# An antibody Fv against the strands and loops of a DUF2188 domain

The site on this bacterial DUF2188 domain-containing protein posed a problem of mixed chemistry. Small nonpolar patches lay among lysines, arginines and loops rich in glycine, asparagine and glutamine. A binder had to cover the nonpolar surface while leaving the polar groups with hydrogen-bond partners or access to water.

Target sequence: MAKKTSSSKGNTRHVVPHSDGWANKKGGAERASSVYSTKREAEAAAREQSKREGSELVVHGQNGQIQRKDSHGNDPRNIKG

Starting Fv: VH: QVQLVQSGAEVKKPGSSVKVSCKASGGTLSDQAVSWVRQAPGQGLEWMGWIIPIFGITNYAQKFQGRVIITADESSNTAYMELNSLKSEDTAVYYCAKPAPPKSRSYRLEEIGGFAIWGQGTMVTVSS VL: DIVLTQTPLSLPVSLGDQASISCRSSQSLVNDYGNTLLHWYLQKPGQSPKLLIYKVSNRFSGVPDRFSGSGSGTDFTLKISRVEAEDLGVYFCSQDVSGNPFTFGAGTKLELK

Predicted complex (target, then binder):
Amino acid sequence: MAKKTSSSKGNTRHVVPHSDGWANKKGGAERASSVYSTKREAEAAAREQSKREGSELVVHGQNGQIQRKDSHGNDPRNIKG
Amino acid sequence: QVQLVQSGAEVKKPGSSVKVSCKASGGTLSDQAVSWVRQAPGQGLEWMGWIIPIFGITNYAQKFQGRVIITADESSNTAYMELNSLKSEDTAVYYCAKPAPPKSRSYRLEEIGGFAIWGQGTMVTVSS
Amino acid sequence: DIVLTQTPLSLPVSLGDQASISCRSSQSLVNDYGNTLLHWYLQKPGQSPKLLIYKVSNRFSGVPDRFSGSGSGTDFTLKISRVEAEDLGVYFCSQDVSGNPFTFGAGTKLELK
């Protein structure tokens, strides 16, 4: 289980609509970490980054609603088997 | 148990602006989009736009583009809708609305969909 | 814009009747996860809308089982098996599969004969 802090900022990584497509954004950030023309690309980038950070991945739809959350089992150190 | 409480009724003159507030209690405005929907007397529902509060990302219906500004203030847990250049046809009840929190089960999210939580509505009357 | 066409616009009933309301969409309401984003609301006089059914057929928490939703393709139906006085009001279908705009049907007023 991910150890998500209950603070107002949380440790989350988001895929959200953007005027140029889709953004990979850290929760609460003003600027996107990266922007892609497709949701698939933004999601792939956000997923990779959330694994390194230990953050919860939150994927939004084009209607702004949350479609998916993934805690990655809170696997510290990203150990490969 | 999230509740949305809106500011009180307003009477405005044509050409002026109105700013309606929508304060959340029992939970936080955070990463779920908050929509604004209006209803003219005796008429149906018309979606105006949404905001994702933690990012300030907005999406406005084309009909309101250039006249509507939707904002959110995390510190006060409040979303706002400002409508400019008011006309008599803008007379309506204005609602804020949002979905229920998504259900989570092991690595799966169950999207509920729809607006489960509505403010009580704010009547805005535009008359000379 | 996705147009949702509701029929009938007015539905007079007696208490205990079955009621059926149609909503037809001008295009598919299926999102990129395979969910059909068609929802139903009831608005009683002087109140905010209340969510009844989400994603075609799922009853929202606290909604009595006399309400059911169904549909396939672009044709959707809300049924009330036995109308009670508390069910009177205006019913709206809605879609939010489009990022912009979200749209609503024109409404169906369920009222006593």

Every structure and effect described here was computed, and none was measured. Numbering runs sequentially along each chain, without an antibody scheme. Each candidate was built on the reference, the best design up to that point.

## The Asn63 loop and the Val16 strand

Candidate 1 combined light-chain Asp96Glu and Phe102Tyr, and its predicted association with the target deteriorated. Asp96 had hydrogen-bonded through its side chain to target Asn63 and Gln65, whereas the longer glutamate kept only a backbone bond to Asn63. Tyr102 still lay against Asn63 and added bonds to that residue's backbone and to Gln65, but these apparently did not make up the difference.

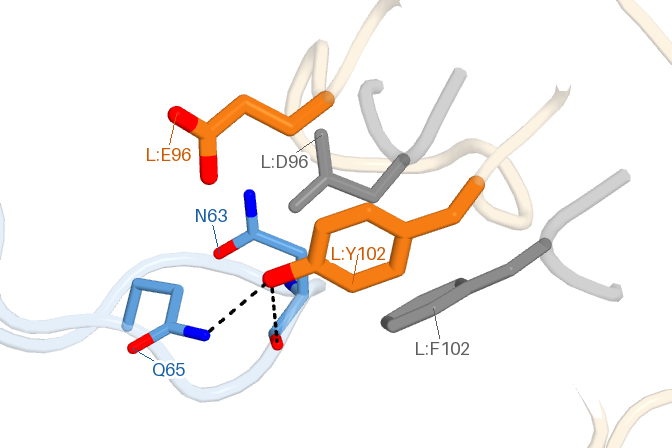
Light-chain Asp96Glu and Phe102Tyr beside target Asn63 and Gln65, with old side chains in gray, new ones in orange and target residues in blue. Throughout, dashed lines are the polar contacts of just the one model drawn; the text counts only contacts that most of the models share.

Candidate 2, carrying heavy-chain Phe55Leu and Ile57Val in CDR-H2, showed a predicted gain in affinity and became the reference. Phe55 had spread across target His14, Val16 and Lys25 through Gly27. Leucine covered only His14, Val16 and Lys25, but its backbone hydrogen-bonded to Lys25. Val57 kept its contact with Val16 and also reached Lys25, while heavy-chain Ile54 gained a backbone bond with target Gly28. The smaller pair may have let the loop settle closer.

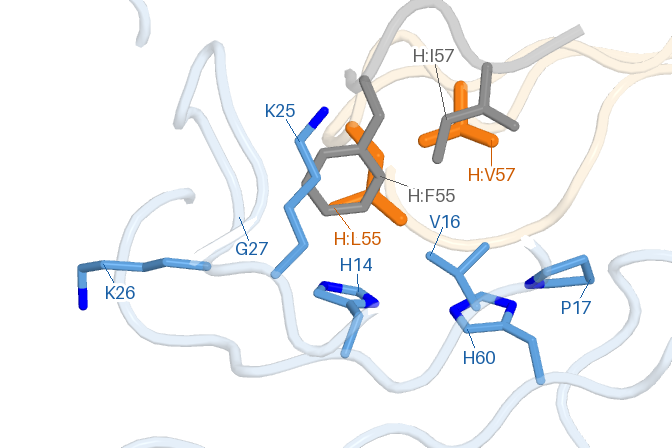
Heavy-chain Phe55Leu and Ile57Val near target His14, Val16, Lys25 and Gly27.

## The heavy-chain loops and their light-chain neighbors

For candidate 3, with heavy-chain Ser104Val and Leu109Ser in CDR-H3, the predicted binding outlook was neutral. Ser104 had only grazed target Arg77, and valine found no lasting partner. Position 109 traded target Ile66 for Arg68, while heavy-chain Pro102 picked up Ile66. A hydrophobic side chain at 109 therefore seemed dispensable.

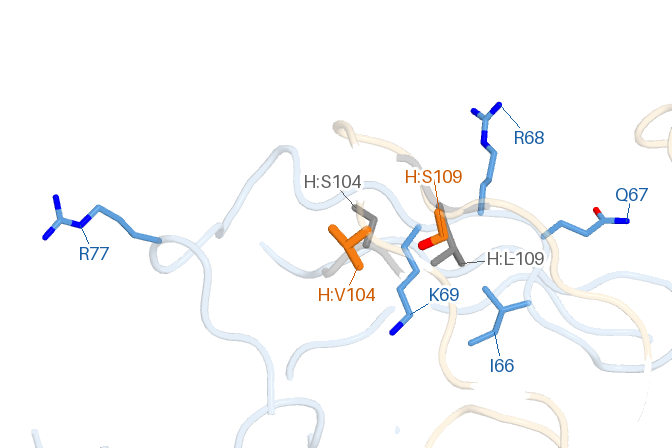
Heavy-chain Leu109Ser and Ser104Val with target Ile66, Arg68 and Arg77.

Candidate 4 paired heavy-chain Ile52His with light-chain Phe102Thr, and predicted affinity fell sharply. Ile52 had rested on target His60, and Phe102 on target Asn63; both replacements made only glancing contact. The binder shifted, and heavy-chain Trp50 lost its hydrogen bond to the Asn63 backbone. Removing two nonpolar supports at once probably loosened the hold on this loop.

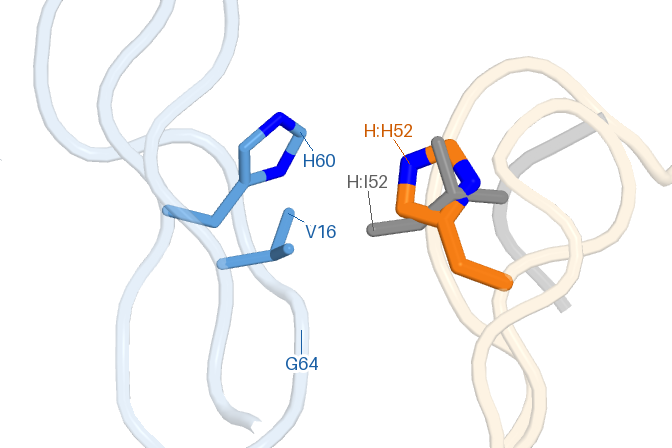
Heavy-chain Ile52His beside target Val16, His60 and Gly64.

With heavy-chain Trp50Gln and Arg105Trp, candidate 5 was predicted to associate far more weakly. The Trp50 indole had both covered target Asn63 and Gly64 and donated a bond to the Asn63 backbone. Glutamine still met Asn63 but bonded to the Gln62 backbone, and the binder moved. Arg105 had merely brushed target Asp75 and Arg77, and its replacement held no stable contact, so the lost indole was the likelier cause.

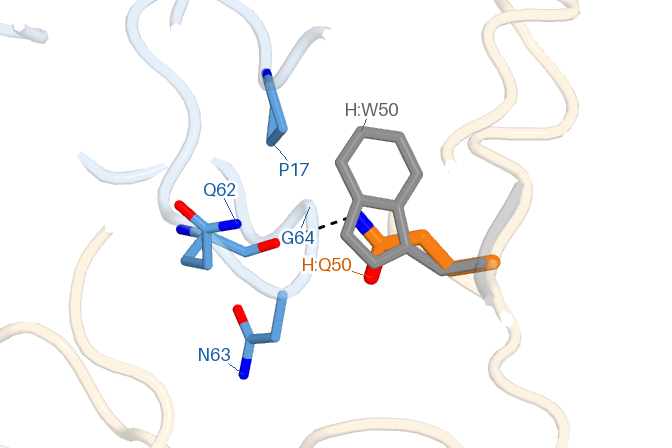
Heavy-chain Trp50Gln near target Pro17, Gln62, Asn63 and Gly64, with the old binder overlaid on the new pose.

Against the reference, candidate 6, with heavy-chain Ile54Ala and light-chain Tyr33Ser in CDR-L1, showed little change in predicted affinity. Alanine gave up the contact with target Gly27 and the backbone bond to Gly28, and heavy-chain Leu55 lost its bond to Lys25. Ser33 hydrogen-bonded to target Gln67, where the tyrosine had simply rested. Either the new bond compensated, or those CDR-H2 contacts mattered less than they appeared to.

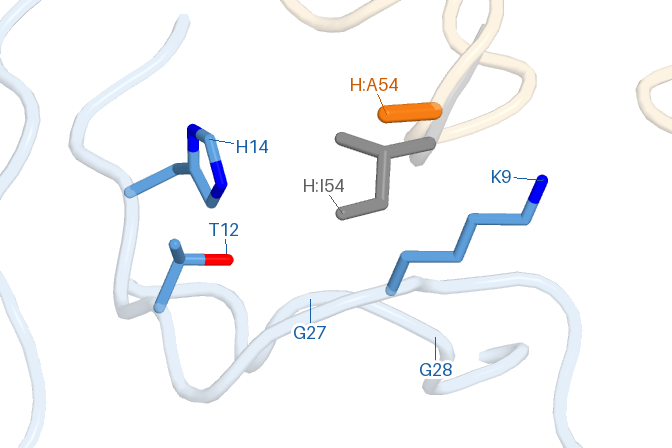
Heavy-chain Ile54Ala near target His14, Gly27 and Gly28.

Candidate 7 introduced heavy-chain Tyr107His and light-chain Leu37Asn, and the modelled outlook stayed about level. Histidine lost the contact that Tyr107 had made with target Asp70. Position 37 skimmed target Asn63 before the change, and Asn63 and Gln65 after it. Both positions seemed peripheral.

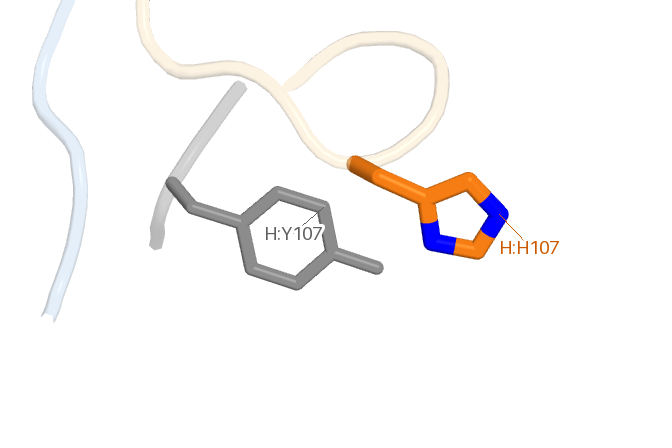
Heavy-chain Tyr107His, with the old binder overlaid on the new pose and no target residue near enough to draw.

In candidate 8, heavy-chain Ile52Phe and Gly114Asn sent predicted affinity steeply down. Phenylalanine extended the contact at target His60 to Val16 and Gly64. Gly114 had scarcely met target Gln65, whereas asparagine lay against it and bonded to the Asn63 backbone. However, heavy-chain Trp50 lost both its bond and its packing at Asn63, and heavy-chain Ala33 left Gly64. The added bulk may have crowded out the existing grip.

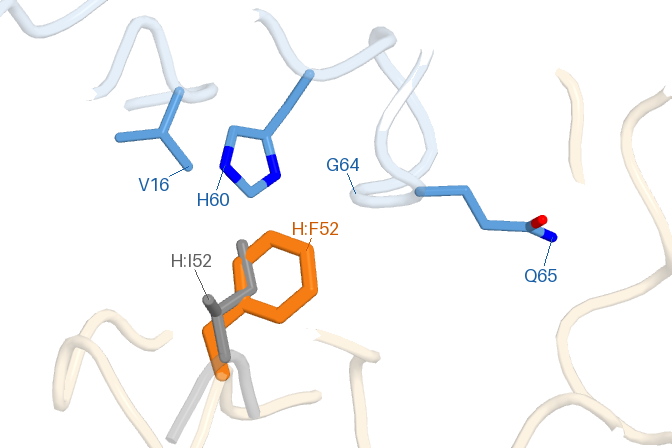
Heavy-chain Ile52Phe among target Val16, His60, Gly64 and Gln65.

## Heavy-chain position 55 and the His14 surface

With heavy-chain Leu55Tyr and Ser104Gly, the computed association of candidate 9 deteriorated greatly. Tyrosine kept leucine's partners, reached target Gly27, and added hydrogen bonds to His14 and the Lys25 backbone. Glycine gave up only a faint touch on target Arg77, although light-chain Asp96 also stopped resting on Asn63. These contacts did not explain so large a loss.

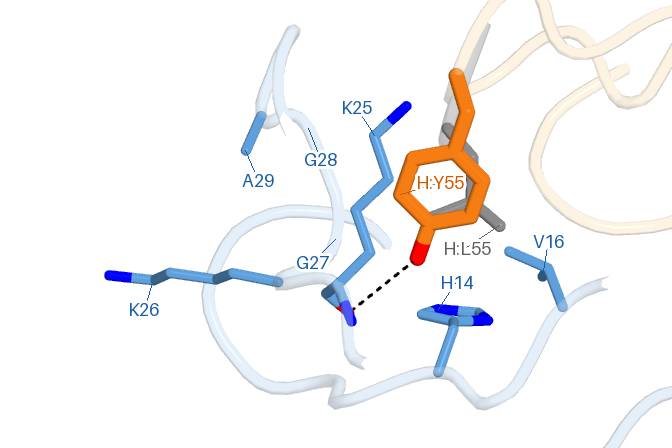
Heavy-chain Leu55Tyr beside target His14, Val16, Lys25 and Gly27.

Candidate 10, with heavy-chain Leu55Phe and light-chain Tyr33Arg, showed a modelled loss of affinity relative to the reference. Phenylalanine regained target Lys26 and Gly27, but the backbone bonds to Lys25 and Gly28 disappeared. Arg33 added a hydrogen bond to target Gln67 and a salt bridge with Glu43, while bringing its positive charge close to Lys39. The ring, the repulsion or both could have been responsible.

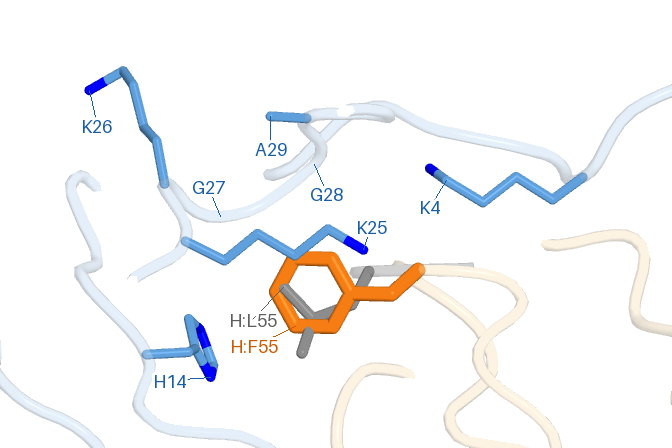
Heavy-chain Leu55Phe near target His14, Lys25, Lys26 and Gly27.

For candidate 11, carrying heavy-chain Leu55Tyr and Pro102Val, the predicted outlook was strongly negative. The binder repositioned, and tyrosine left target Val16 and Lys25 to lie against Thr12, His14, Val58 and Ile66, with bonds to Gly28 and Lys69. Heavy-chain Trp50 lost its bond to Asn63. Neither residue at 102 held a lasting target contact, though removing proline could have loosened CDR-H3.

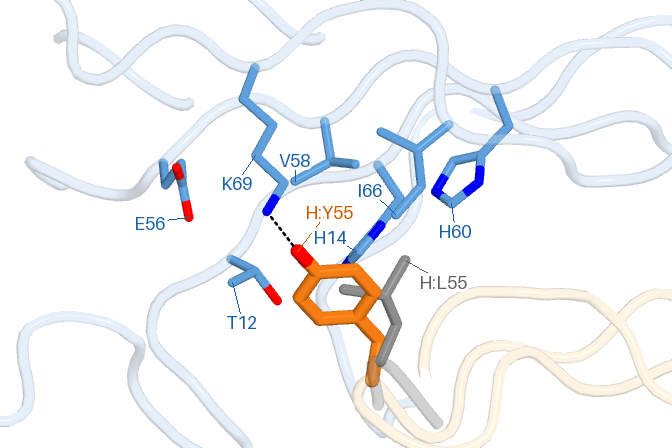
Heavy-chain Leu55Tyr among target Thr12, His14, Val58, Ile66 and Lys69, with the old binder overlaid on the new pose.

Candidate 12 joined heavy-chain Leu55Tyr to light-chain Phe102Tyr, and predicted affinity dropped a long way. Tyr55 took the same displaced position, and Trp50 again lost its bond to Asn63. Tyr102 exchanged contact with target Asn63 for a bond to the Gln62 backbone. Large losses alongside three different partner changes suggested that tyrosine suited position 55 poorly, although it was never tested alone.

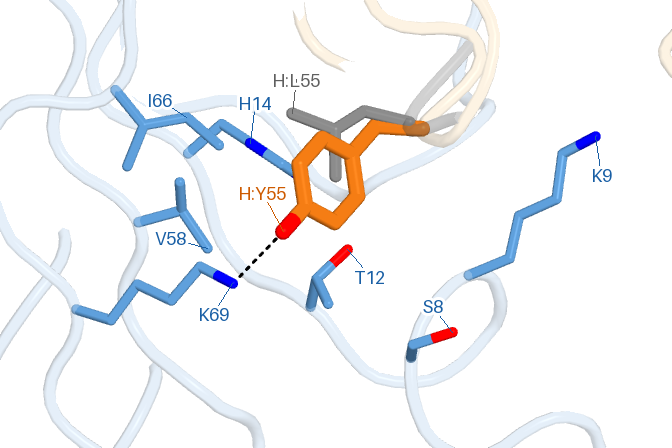
Heavy-chain Leu55Tyr near target His14, Val58, Ile66 and Lys69, with the old binder overlaid on the new pose.

## The target segment from Gln62 to Gln67

With heavy-chain Trp50Ser and Leu109Asp, candidate 13 was expected to bind much more weakly. Serine preserved a hydrogen bond to the target Asn63 backbone but could not cover Asn63 and Gly64, and the binding orientation shifted. Asp109 left target Ile66 and only skirted Gln67 and Arg68. Since serine had been tolerated at 109, the result pointed toward the missing Trp50 ring, without excluding a cost from the new charge.

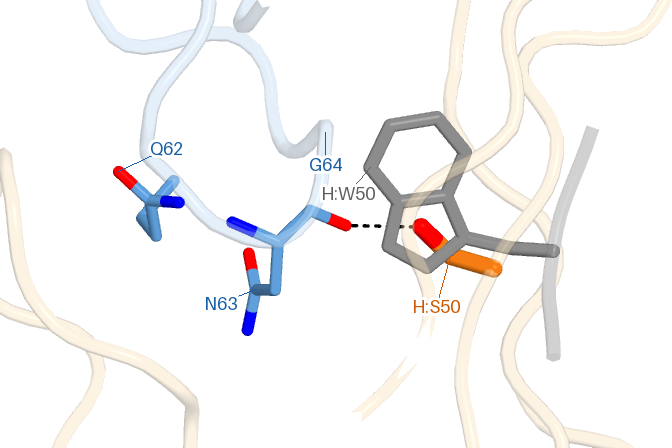
Heavy-chain Trp50Ser beside target Gln62, Asn63 and Gly64.

Candidate 14, with heavy-chain Thr28Ser and light-chain Phe102Leu, showed a large predicted loss of affinity. Position 28 had no stable target contact in either form. Leucine kept contact with target Asn63 and added Gln62, but heavy-chain Ile54 left Gly27 and Gly28, and Leu55 left Val16. Candidate 6 had tolerated similar losses, so the contacts were an incomplete explanation; the flat phenyl ring may have fitted Asn63 better.

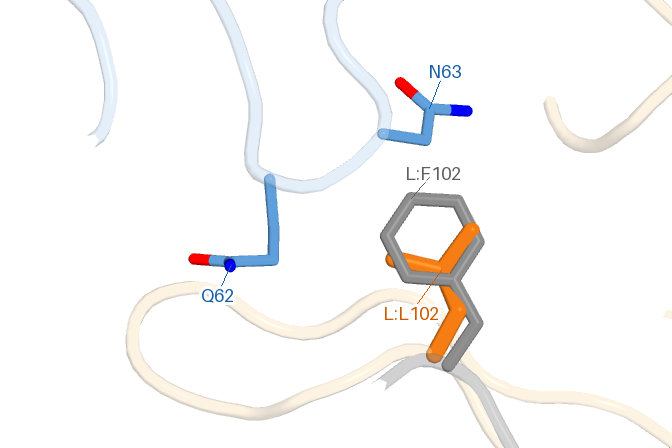
Light-chain Phe102Leu beside target Gln62 and Asn63, with the old binder overlaid on the new pose.

For candidate 15, with heavy-chain Glu111Tyr and light-chain Tyr33Asn, the predicted outlook was positive, and it became the reference. Glu111 had hovered near target Asn63 and Gln65 through Gln67, whereas tyrosine settled against Ile66 and Gln67. Asn33 largely withdrew from Gln67, and light-chain Asp96 gained a backbone bond to Asn63. In effect, the aromatic cover on Gln67 passed from one chain to the other.

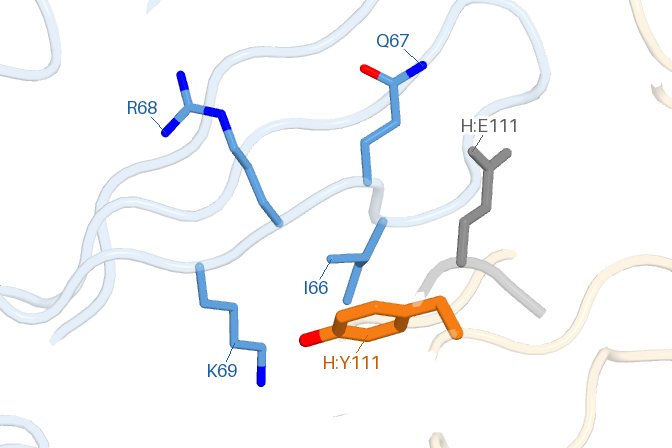
Heavy-chain Glu111Tyr near target Ile66 and Gln67, with the old binder overlaid on the new pose.

Candidate 16 made the changes heavy-chain Tyr111Glu and light-chain Asn33Asp, and predicted affinity stayed flat, leaving the reference in place. Glutamate made only light contact with target Ile66 and Gln67, and aspartate, like asparagine, just grazed Gln67. Tyr111 thus appeared nonessential, and the preceding gain could not be assigned to its ring. The smaller residue at 33 may have contributed, though serine there had brought no gain in candidate 6.

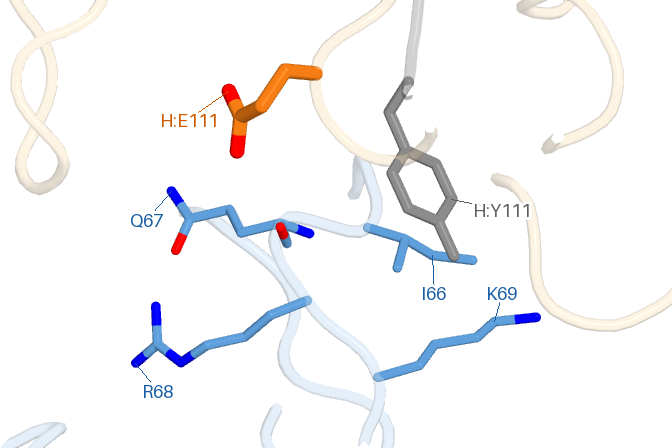
Heavy-chain Tyr111Glu near target Ile66, Gln67 and Arg68.

## What the site favored

The best design was candidate 15, which carried heavy-chain Phe55Leu, Ile57Val and Glu111Tyr with light-chain Tyr33Asn. It was predicted to bind better than the starting Fv, and its interface was modelled with confidence.

Final Fv: VH: QVQLVQSGAEVKKPGSSVKVSCKASGGTLSDQAVSWVRQAPGQGLEWMGWIIPILGVTNYAQKFQGRVIITADESSNTAYMELNSLKSEDTAVYYCAKPAPPKSRSYRLEYIGGFAIWGQGTMVTVSS VL: DIVLTQTPLSLPVSLGDQASISCRSSQSLVNDNGNTLLHWYLQKPGQSPKLLIYKVSNRFSGVPDRFSGSGSGTDFTLKISRVEAEDLGVYFCSQDVSGNPFTFGAGTKLELK

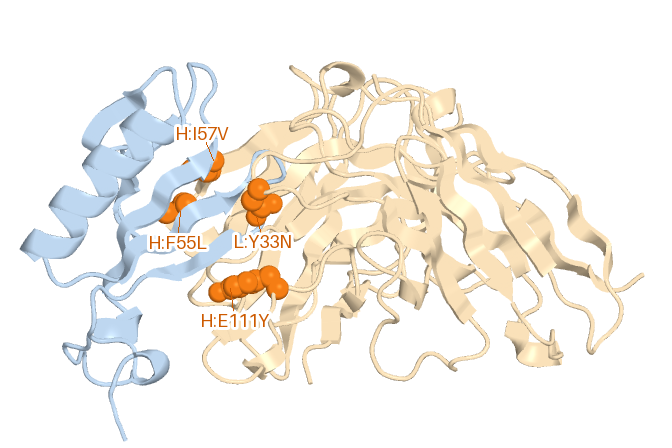
The final complex, with the target in pale blue, the binder in pale orange and side chains that differ from the start as orange spheres.

Because changes came in pairs, preferences at single positions remained inferences. The predictions favored a close hold on the target's Asn63 loop: heavy-chain Trp50 supplying a broad ring and a hydrogen bond, light-chain Phe102 a flat nonpolar face, and light-chain Asp96 a short polar side chain. Beside these, they favored aliphatic heavy-chain residues, with Ile52 on target His60, and Leu55 and Val57 on the surface around Val16. The best design also retained two salt bridges, heavy-chain Asp31 to target Lys69 and light-chain Asp32 to target Lys39, though neither binder residue was varied.

Heavy-chain 54, 107, 109 and 111 and light-chain 37 appeared more forgiving, and light-chain 33 accepted small polar residues. The predictions argued against shrinking Trp50, replacing light-chain Phe102, placing rings at heavy-chain 52 or 55, and possibly adding positive charge near target Lys39. They gave little reason to pursue extra contacts that displaced the hold on Asn63.